# Refining a minibinder against CB1 cannabinoid receptor-interacting protein 1

The target is CB1 cannabinoid receptor-interacting protein 1 from Malacalcyonacea.

Target sequence: MSAGFKVSLSISKKSDGSQLFYKIDGERFKENKTIKLHVDTVYKVTIEVRPAVEISNVSLSGINVDGTSTKTDSQTSFSGTWSSGMVQKTSKKVRTFLPLHVQFEDGSTIQTSLQCKLYALKDKTHVVWGTPLKCIELKCNRREELNTVSIDEVTFM

Starting binder: NSLPLRNYLEFKAKLPKYQAQLEEWQQKQKELEKKRKEEKAKGNKKGLKKAEELLEVVANIIKVSKHMIVHLNQYMAKAEAAMKREAQ

Computed backbone of the complex, before any changes:
């Protein structure tokens, strides 16, 4: 049985479907990517898993993402909504880390943190400076020795 | 008004579970660090490489677990402050 699988995460504003943006932070000699969000905003969260593994629960920032999933022979697709209303605006020179948990029917769980900056609703300029974010792809492997899933690669597209 | 309270109560109830999970992973980390030292002392290259690989996985999980605990505590503190202002 293959231990490897891929997970694609997409986030957009529910109100108009607009894309999010990310920026490359100013860490010397390395790129750190930061997802830009508004406070008090409802987002559509889409997760695709290849090959298909049924999803039992998705949570972001400790809050369940209310949604539905469908499964084909080749993939599982989850779509739901999440509100940033419980997350504070990000202070200058720091970043907010939002835990993402994806639980599968076989009992395994992906655990990762999204590095984010949350902007006030009135911000129309800084929140859109950067690169449009289509999705984040996670290359995942089951680690039987630890009874967990590791994320071996993260790609922003 | 009721959504921040519901989330607050849910997070308060979940916090001990997340703390216990972090402690479990930290214990696994200690066990793997001991294994790494043993395999290095034996000169077992395969065993050493495996232990180092597993330590990297555990370190990332511990980092995410700590992010969750920080997030839950920050939310609860904000919710408590908001509830105190409403009571005035």

All structures and binding effects described here are computed predictions, not laboratory measurements.

## 1. K63→E

Following K63→E, the binder is predicted to bind more tightly. On its second helix, K63 has no steady partner, whereas glutamate forms a salt bridge with the target's K30. Placing a negative charge beside that lysine probably explains the gain. This mutant becomes the best design so far.

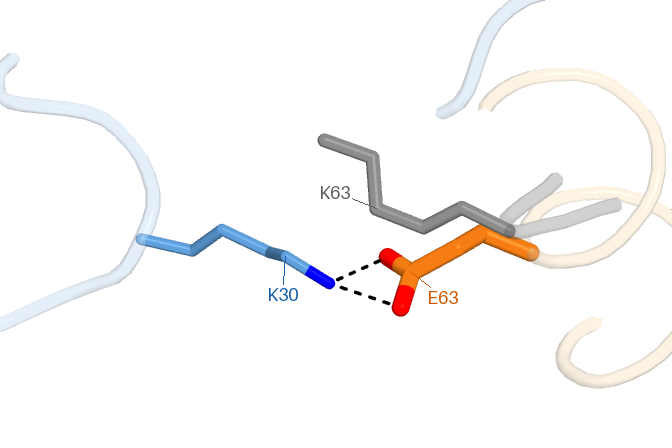
K63→E beside target K30, with the old side chain gray, the new one orange and the target blue. Here and below, any dashes link polar atoms that lie close in one sampled model; the text counts only contacts that most of the models share.

## 2. Y18→Q/W25→L/V57→H

The binder next receives Y18→Q/W25→L/V57→H, and predicted binding is essentially unchanged. On the first helix, Q18 makes no steady contact, and L25 loses tryptophan's packing against target L146 and T148. On the second, H57 adds a hydrogen bond to T148, which may compensate. None is kept.

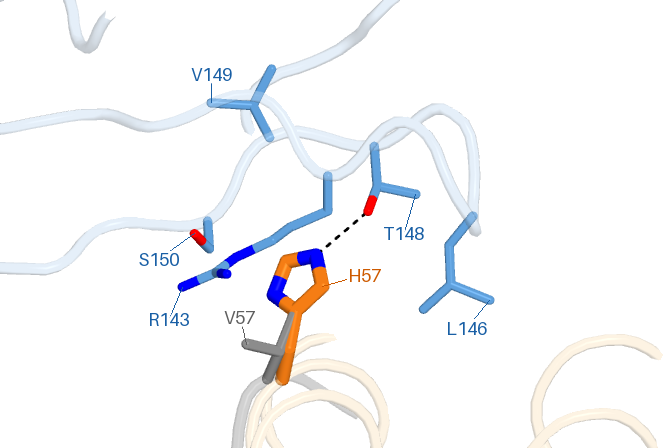
V57→H among target R143, L146, T148 and S150.

## 3. H71→N

H71→N is worth a look, because it doesn't move predicted binding. At this second-helix position, asparagine reproduces histidine's hydrogen bonds to target S61 and the backbone of F97, so the ring appears dispensable. The best design so far retains H71.

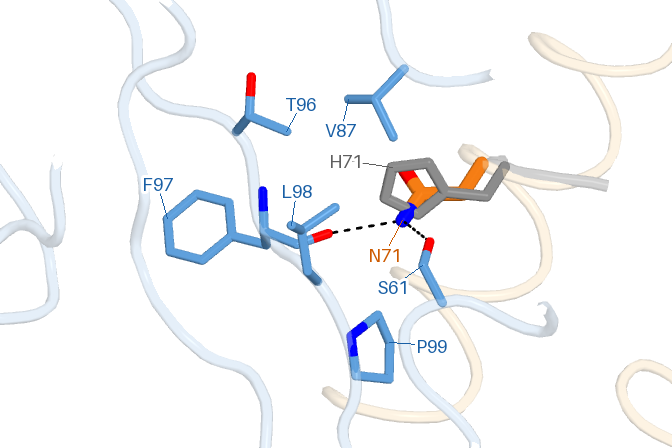
H71→N near target S61 and F97.

## 4. A79→N

When A79→N is applied, modelled binding weakens, so alanine stays. Neither residue, late in the second helix, steadily touches the target. Some packing against target Q111 and P99 disappears elsewhere. Asparagine's poorer fit to helices could be responsible, but no direct contact explains the result.

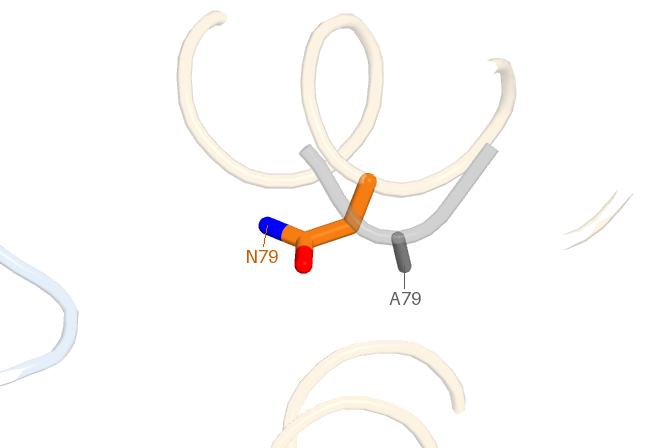
A79→N, with no target residue close enough to draw.

## 5. L54→E/H71→Q/K78→L

If I had to sum up the prediction for L54→E/H71→Q/K78→L in a word, it'd be neutral. E54 still rests against target L146, though it brings a like charge near E145. Q71 keeps the hydrogen bond to target S61 but loses the one to F97. L78 trades a bond to the target's G85 backbone for packing against Q88. The mutant is set aside.

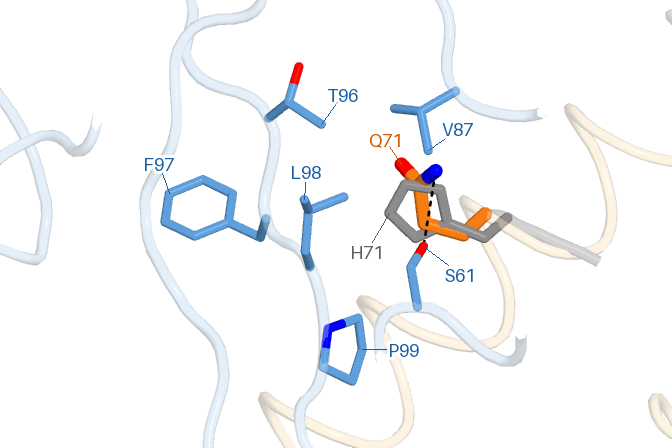
H71→Q near target S61 and F97.

## 6. E10→Y

Following E10→Y, the binder is expected to bind about as tightly as the best design so far. E10, on the first helix, has no steady contact, and tyrosine only grazes target G62 and N64. The position seems too peripheral to contribute much, and E10 stays.

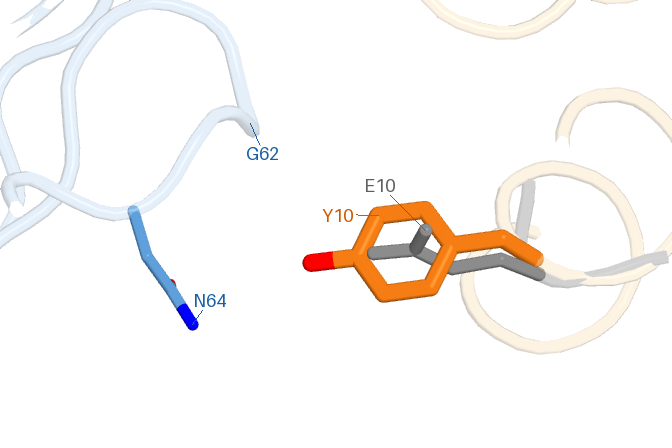
E10→Y beside target G62 and N64.

## 7. K14→E/H71→P/K78→L

Three substitutions arrive together: K14→E/H71→P/K78→L. The predicted outcome is a steep decline, and the mutant is dropped. All three positions lose their hydrogen bonds to the target: 14 to G62, 71 to S61 and F97, and 78 to G85. Proline is a natural suspect because it disrupts helices, although its effect isn't isolated here.

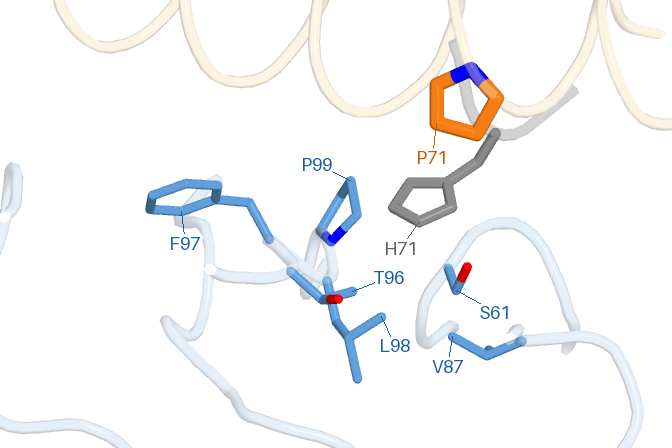
H71→P near target S61 and F97.

## 8. I61→H/V64→S/H67→Q

I61→H/V64→S/H67→Q deserves a look, because it impairs predicted binding. Midway along the second helix, H61 gains hydrogen bonds to target Q111 and T148. However, S64 gives up valine's packing against target P99, Q111 and T112, and Q67 loses the hydrogen bond to target S113. The new polar contacts apparently cannot repay those losses, and none of the three is kept.

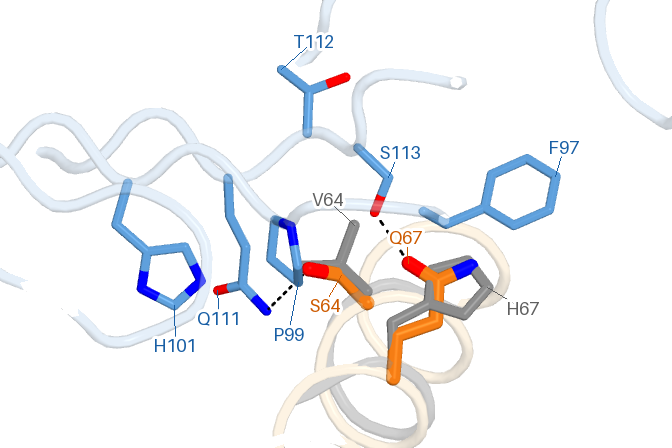
V64→S/H67→Q facing target F97, P99, Q111, T112 and S113.

## 9. F11→L/Y18→L/K50→I

When F11→L/Y18→L/K50→I is applied, binding is expected to weaken. F11 lies against target I63 and M86, while the smaller leucine only brushes the surface. L18 loses a faint contact with target H101, and I50 loses the salt bridge to target E145. Both reduced packing and lost charge pairing could contribute. The mutant is discarded.

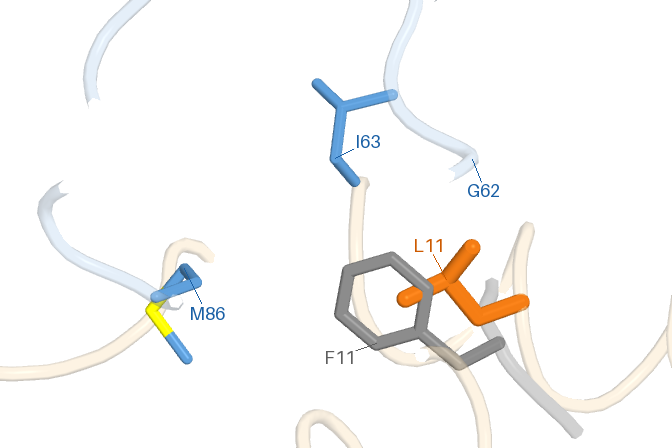
F11→L beside target G62, I63 and M86.

## 10. W25→F/V64→A/H67→R

Summed up briefly, the prediction for W25→F/V64→A/H67→R is much worse. F25 no longer reaches target L146, and A64 keeps only target Q111 of valine's partners. R67 loses the hydrogen bond to target S113 and puts a positive charge near K30. Thinner central packing plus repulsion is a plausible explanation, and the best design so far stands.

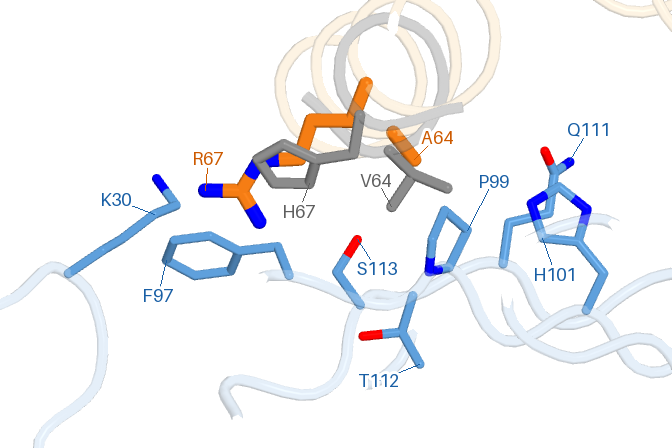
H67→R/V64→A with target K30, F97, P99, Q111 and S113.

## 11. V58→A/H71→N/Y75→H

Following V58→A/H71→N/Y75→H, the binder is predicted to hold the target more tightly. A58 gives up contact with target L146, while N71 preserves the hydrogen bonds to target S61 and F97. H75 retains tyrosine's bonds to S61 and adds one to the target's M86 backbone. Elsewhere, binder Q21 gains a hydrogen bond to target Q111.

These added bonds may help, but no single substitution can claim the gain. All three join K63→E in the best design so far.

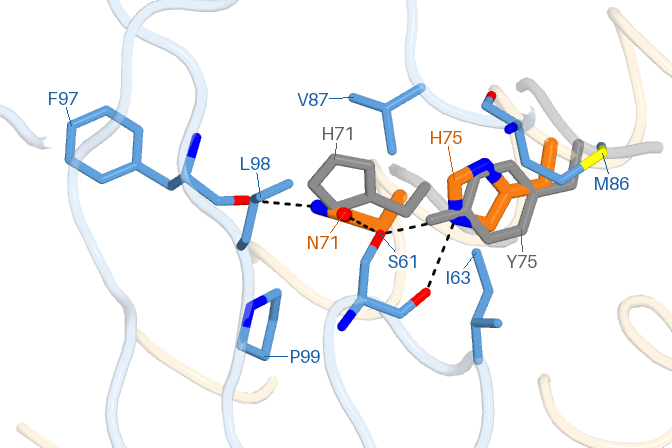
Y75→H/H71→N among target S61, I63, M86 and F97.

## 12. W25→F

A single change is made: W25→F. Predicted binding stays about the same. The smaller ring keeps target T148 but releases L146, which binder K28 now contacts, perhaps making up the difference. W25 is retained.

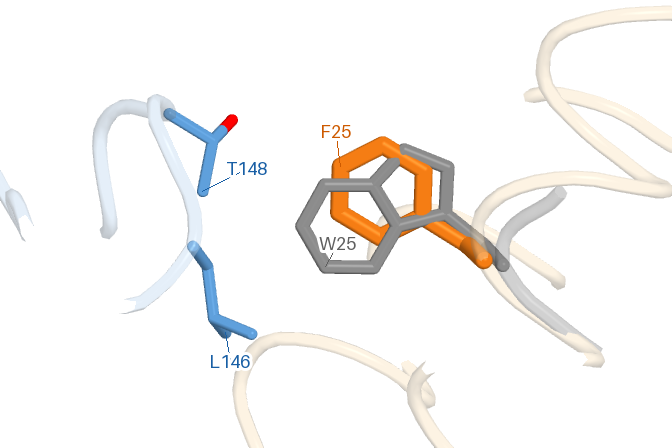
W25→F beside target L146 and T148.

## 13. F11→Y/Q21→N/H75→W

F11→Y/Q21→N/H75→W merits a look, because it lowers predicted affinity. Y11 loses packing against target I63, and the shorter N21 loses its hydrogen bond to target Q111. W75 packs broadly, but neither it nor binder N71 now hydrogen-bonds to target S61. Extra bulk seemingly fails to cover these losses, and the mutant is dropped.

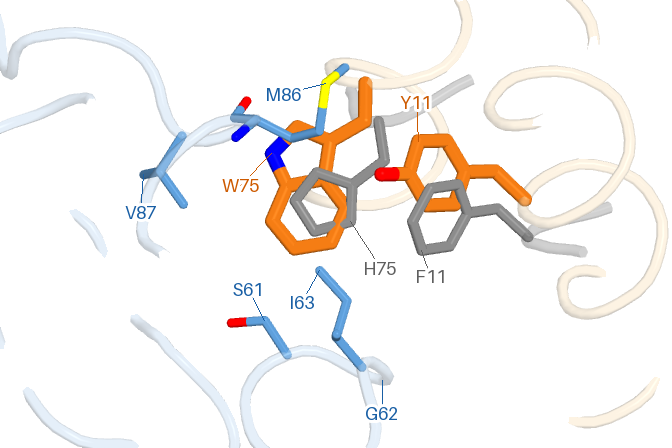
H75→W/F11→Y around target S61, I63, M86 and V87.

## 14. L54→M

When L54→M is applied, modelled binding holds steady. Methionine packs against target E145 and L146 just as leucine does, as might be expected of a similarly sized hydrophobic side chain. L54 stays.

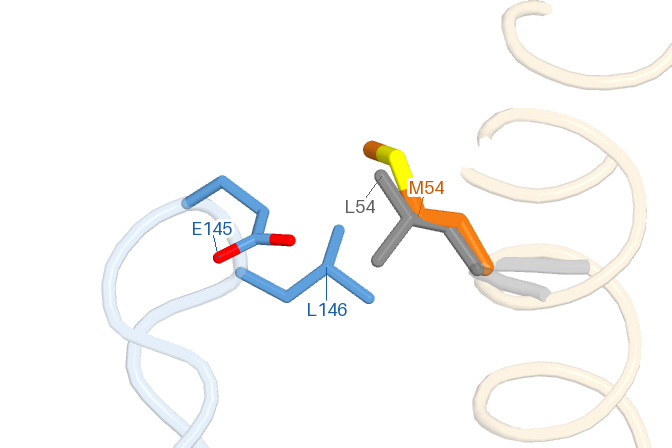
L54→M beside target E145 and L146.

## 15. E53→H/L54→F/N71→S

In a word, the prediction for E53→H/L54→F/N71→S is neutral. H53 replaces a salt bridge to target R143 with a hydrogen bond, and F54 keeps leucine's partners. S71 loses the hydrogen bonds to target S61 and F97, suggesting that they aren't essential in this setting. Nothing is carried forward.

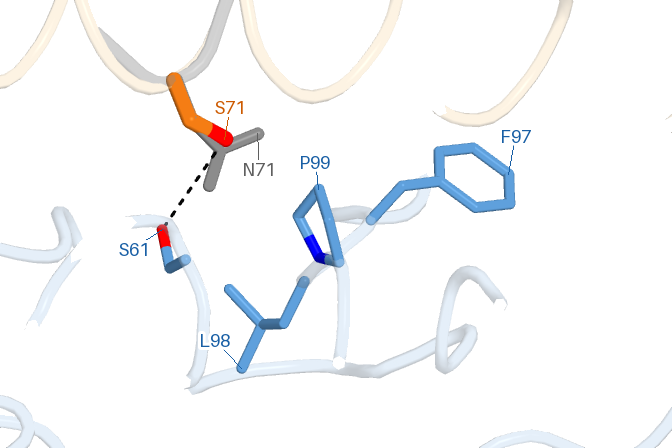
N71→S near target S61, F97 and P99.

## 16. W25→F/H67→R/H75→L

Following W25→F/H67→R/H75→L, the binder is expected to bind less tightly. R67 keeps target F97 but loses P99 and S113. L75 still packs against target I63 and M86, but its side chain cannot hydrogen-bond. Since W25→F alone is neutral, the histidine replacements are the likelier causes. The mutant is rejected.

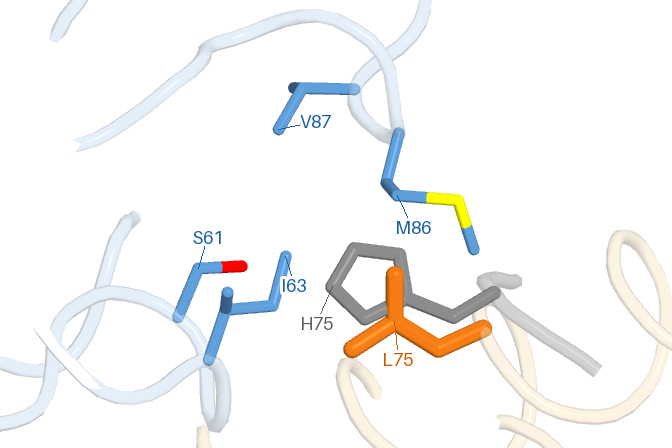
H75→L among target S61, I63, M86 and V87.

## 17. K78→N

The binder receives K78→N, and the computed outcome is no real change. Lysine bonds to the target's G85 backbone and leans on M86, while asparagine bonds to target Q88 instead. The exchange looks even, and K78 remains.

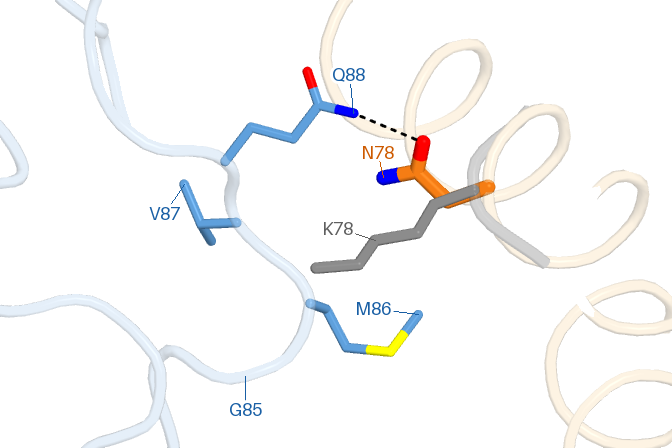
K78→N near target G85, M86 and Q88.

## 18. H75→Y

H75→Y is worth a look, because it leaves predicted binding about where it was. The restored tyrosine bonds to target S61 and packs against M86 and V87, without histidine's backbone bonds. H75 stays, but it seems unlikely to explain mutant 11's gain alone. H71→N is also neutral by itself, which leaves V58→A or a combined effect, and the contacts don't settle which.

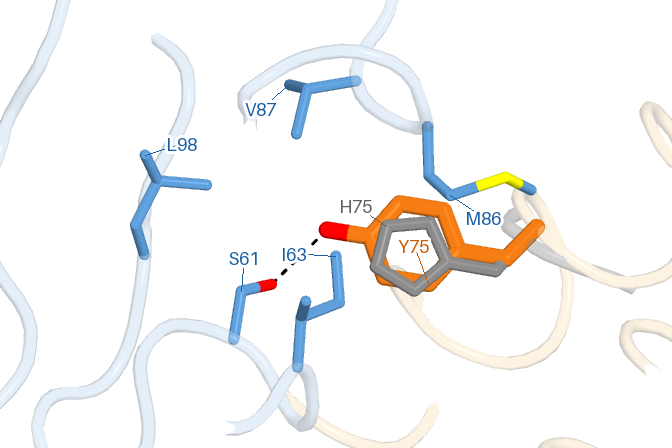
H75→Y among target S61, I63, M86 and V87.

## What this target wants

The best design overall is mutant 11, carrying V58→A/K63→E/H71→N/Y75→H. It is predicted to bind far better than the starting binder, and its interface is modelled with confidence.

Final sequence: NSLPLRNYLEFKAKLPKYQAQLEEWQQKQKELEKKRKEEKAKGNKKGLKKAEELLEVAANIIEVSKHMIVNLNQHMAKAEAAMKREAQ

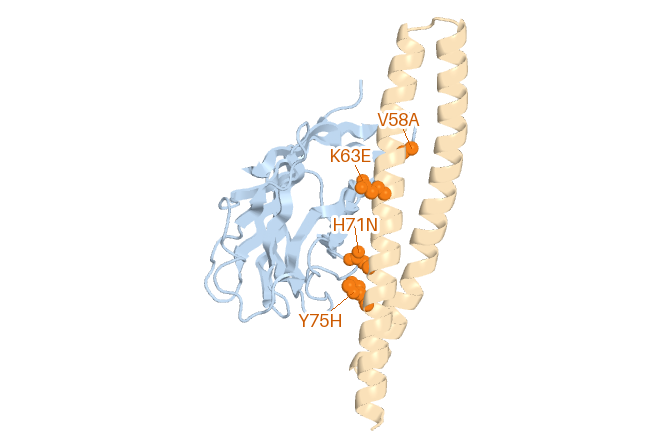
The final complex, with the target pale blue, the binder pale orange and side chains that differ from the start as orange spheres.

The predictions favor a largely hydrophobic stripe on the binder's second helix, with I61, V64, H67 and M68 covering the target's strands around F97, P99 and Q111 to S113. On the first helix, F11 covers target I63 and M86. Every mutant that replaces binder F11, V64 or H67 fares worse, though always alongside other substitutions.

Glutamate is favored over lysine at binder position 63, near target K30, although that salt bridge comes and goes and is absent from the final model. Position 75 suits histidine or tyrosine, rings that both pack and hydrogen-bond to target S61. Position 71 accepts several polar side chains, position 58 needs no more than alanine, and positions 25, 54 and 78 are fairly forgiving.

The predictions argue against asparagine at binder position 79. On the less direct evidence of combined substitutions, they also discourage proline at 71, smaller side chains at 64, arginine at 67, and leucine or tryptophan at 75.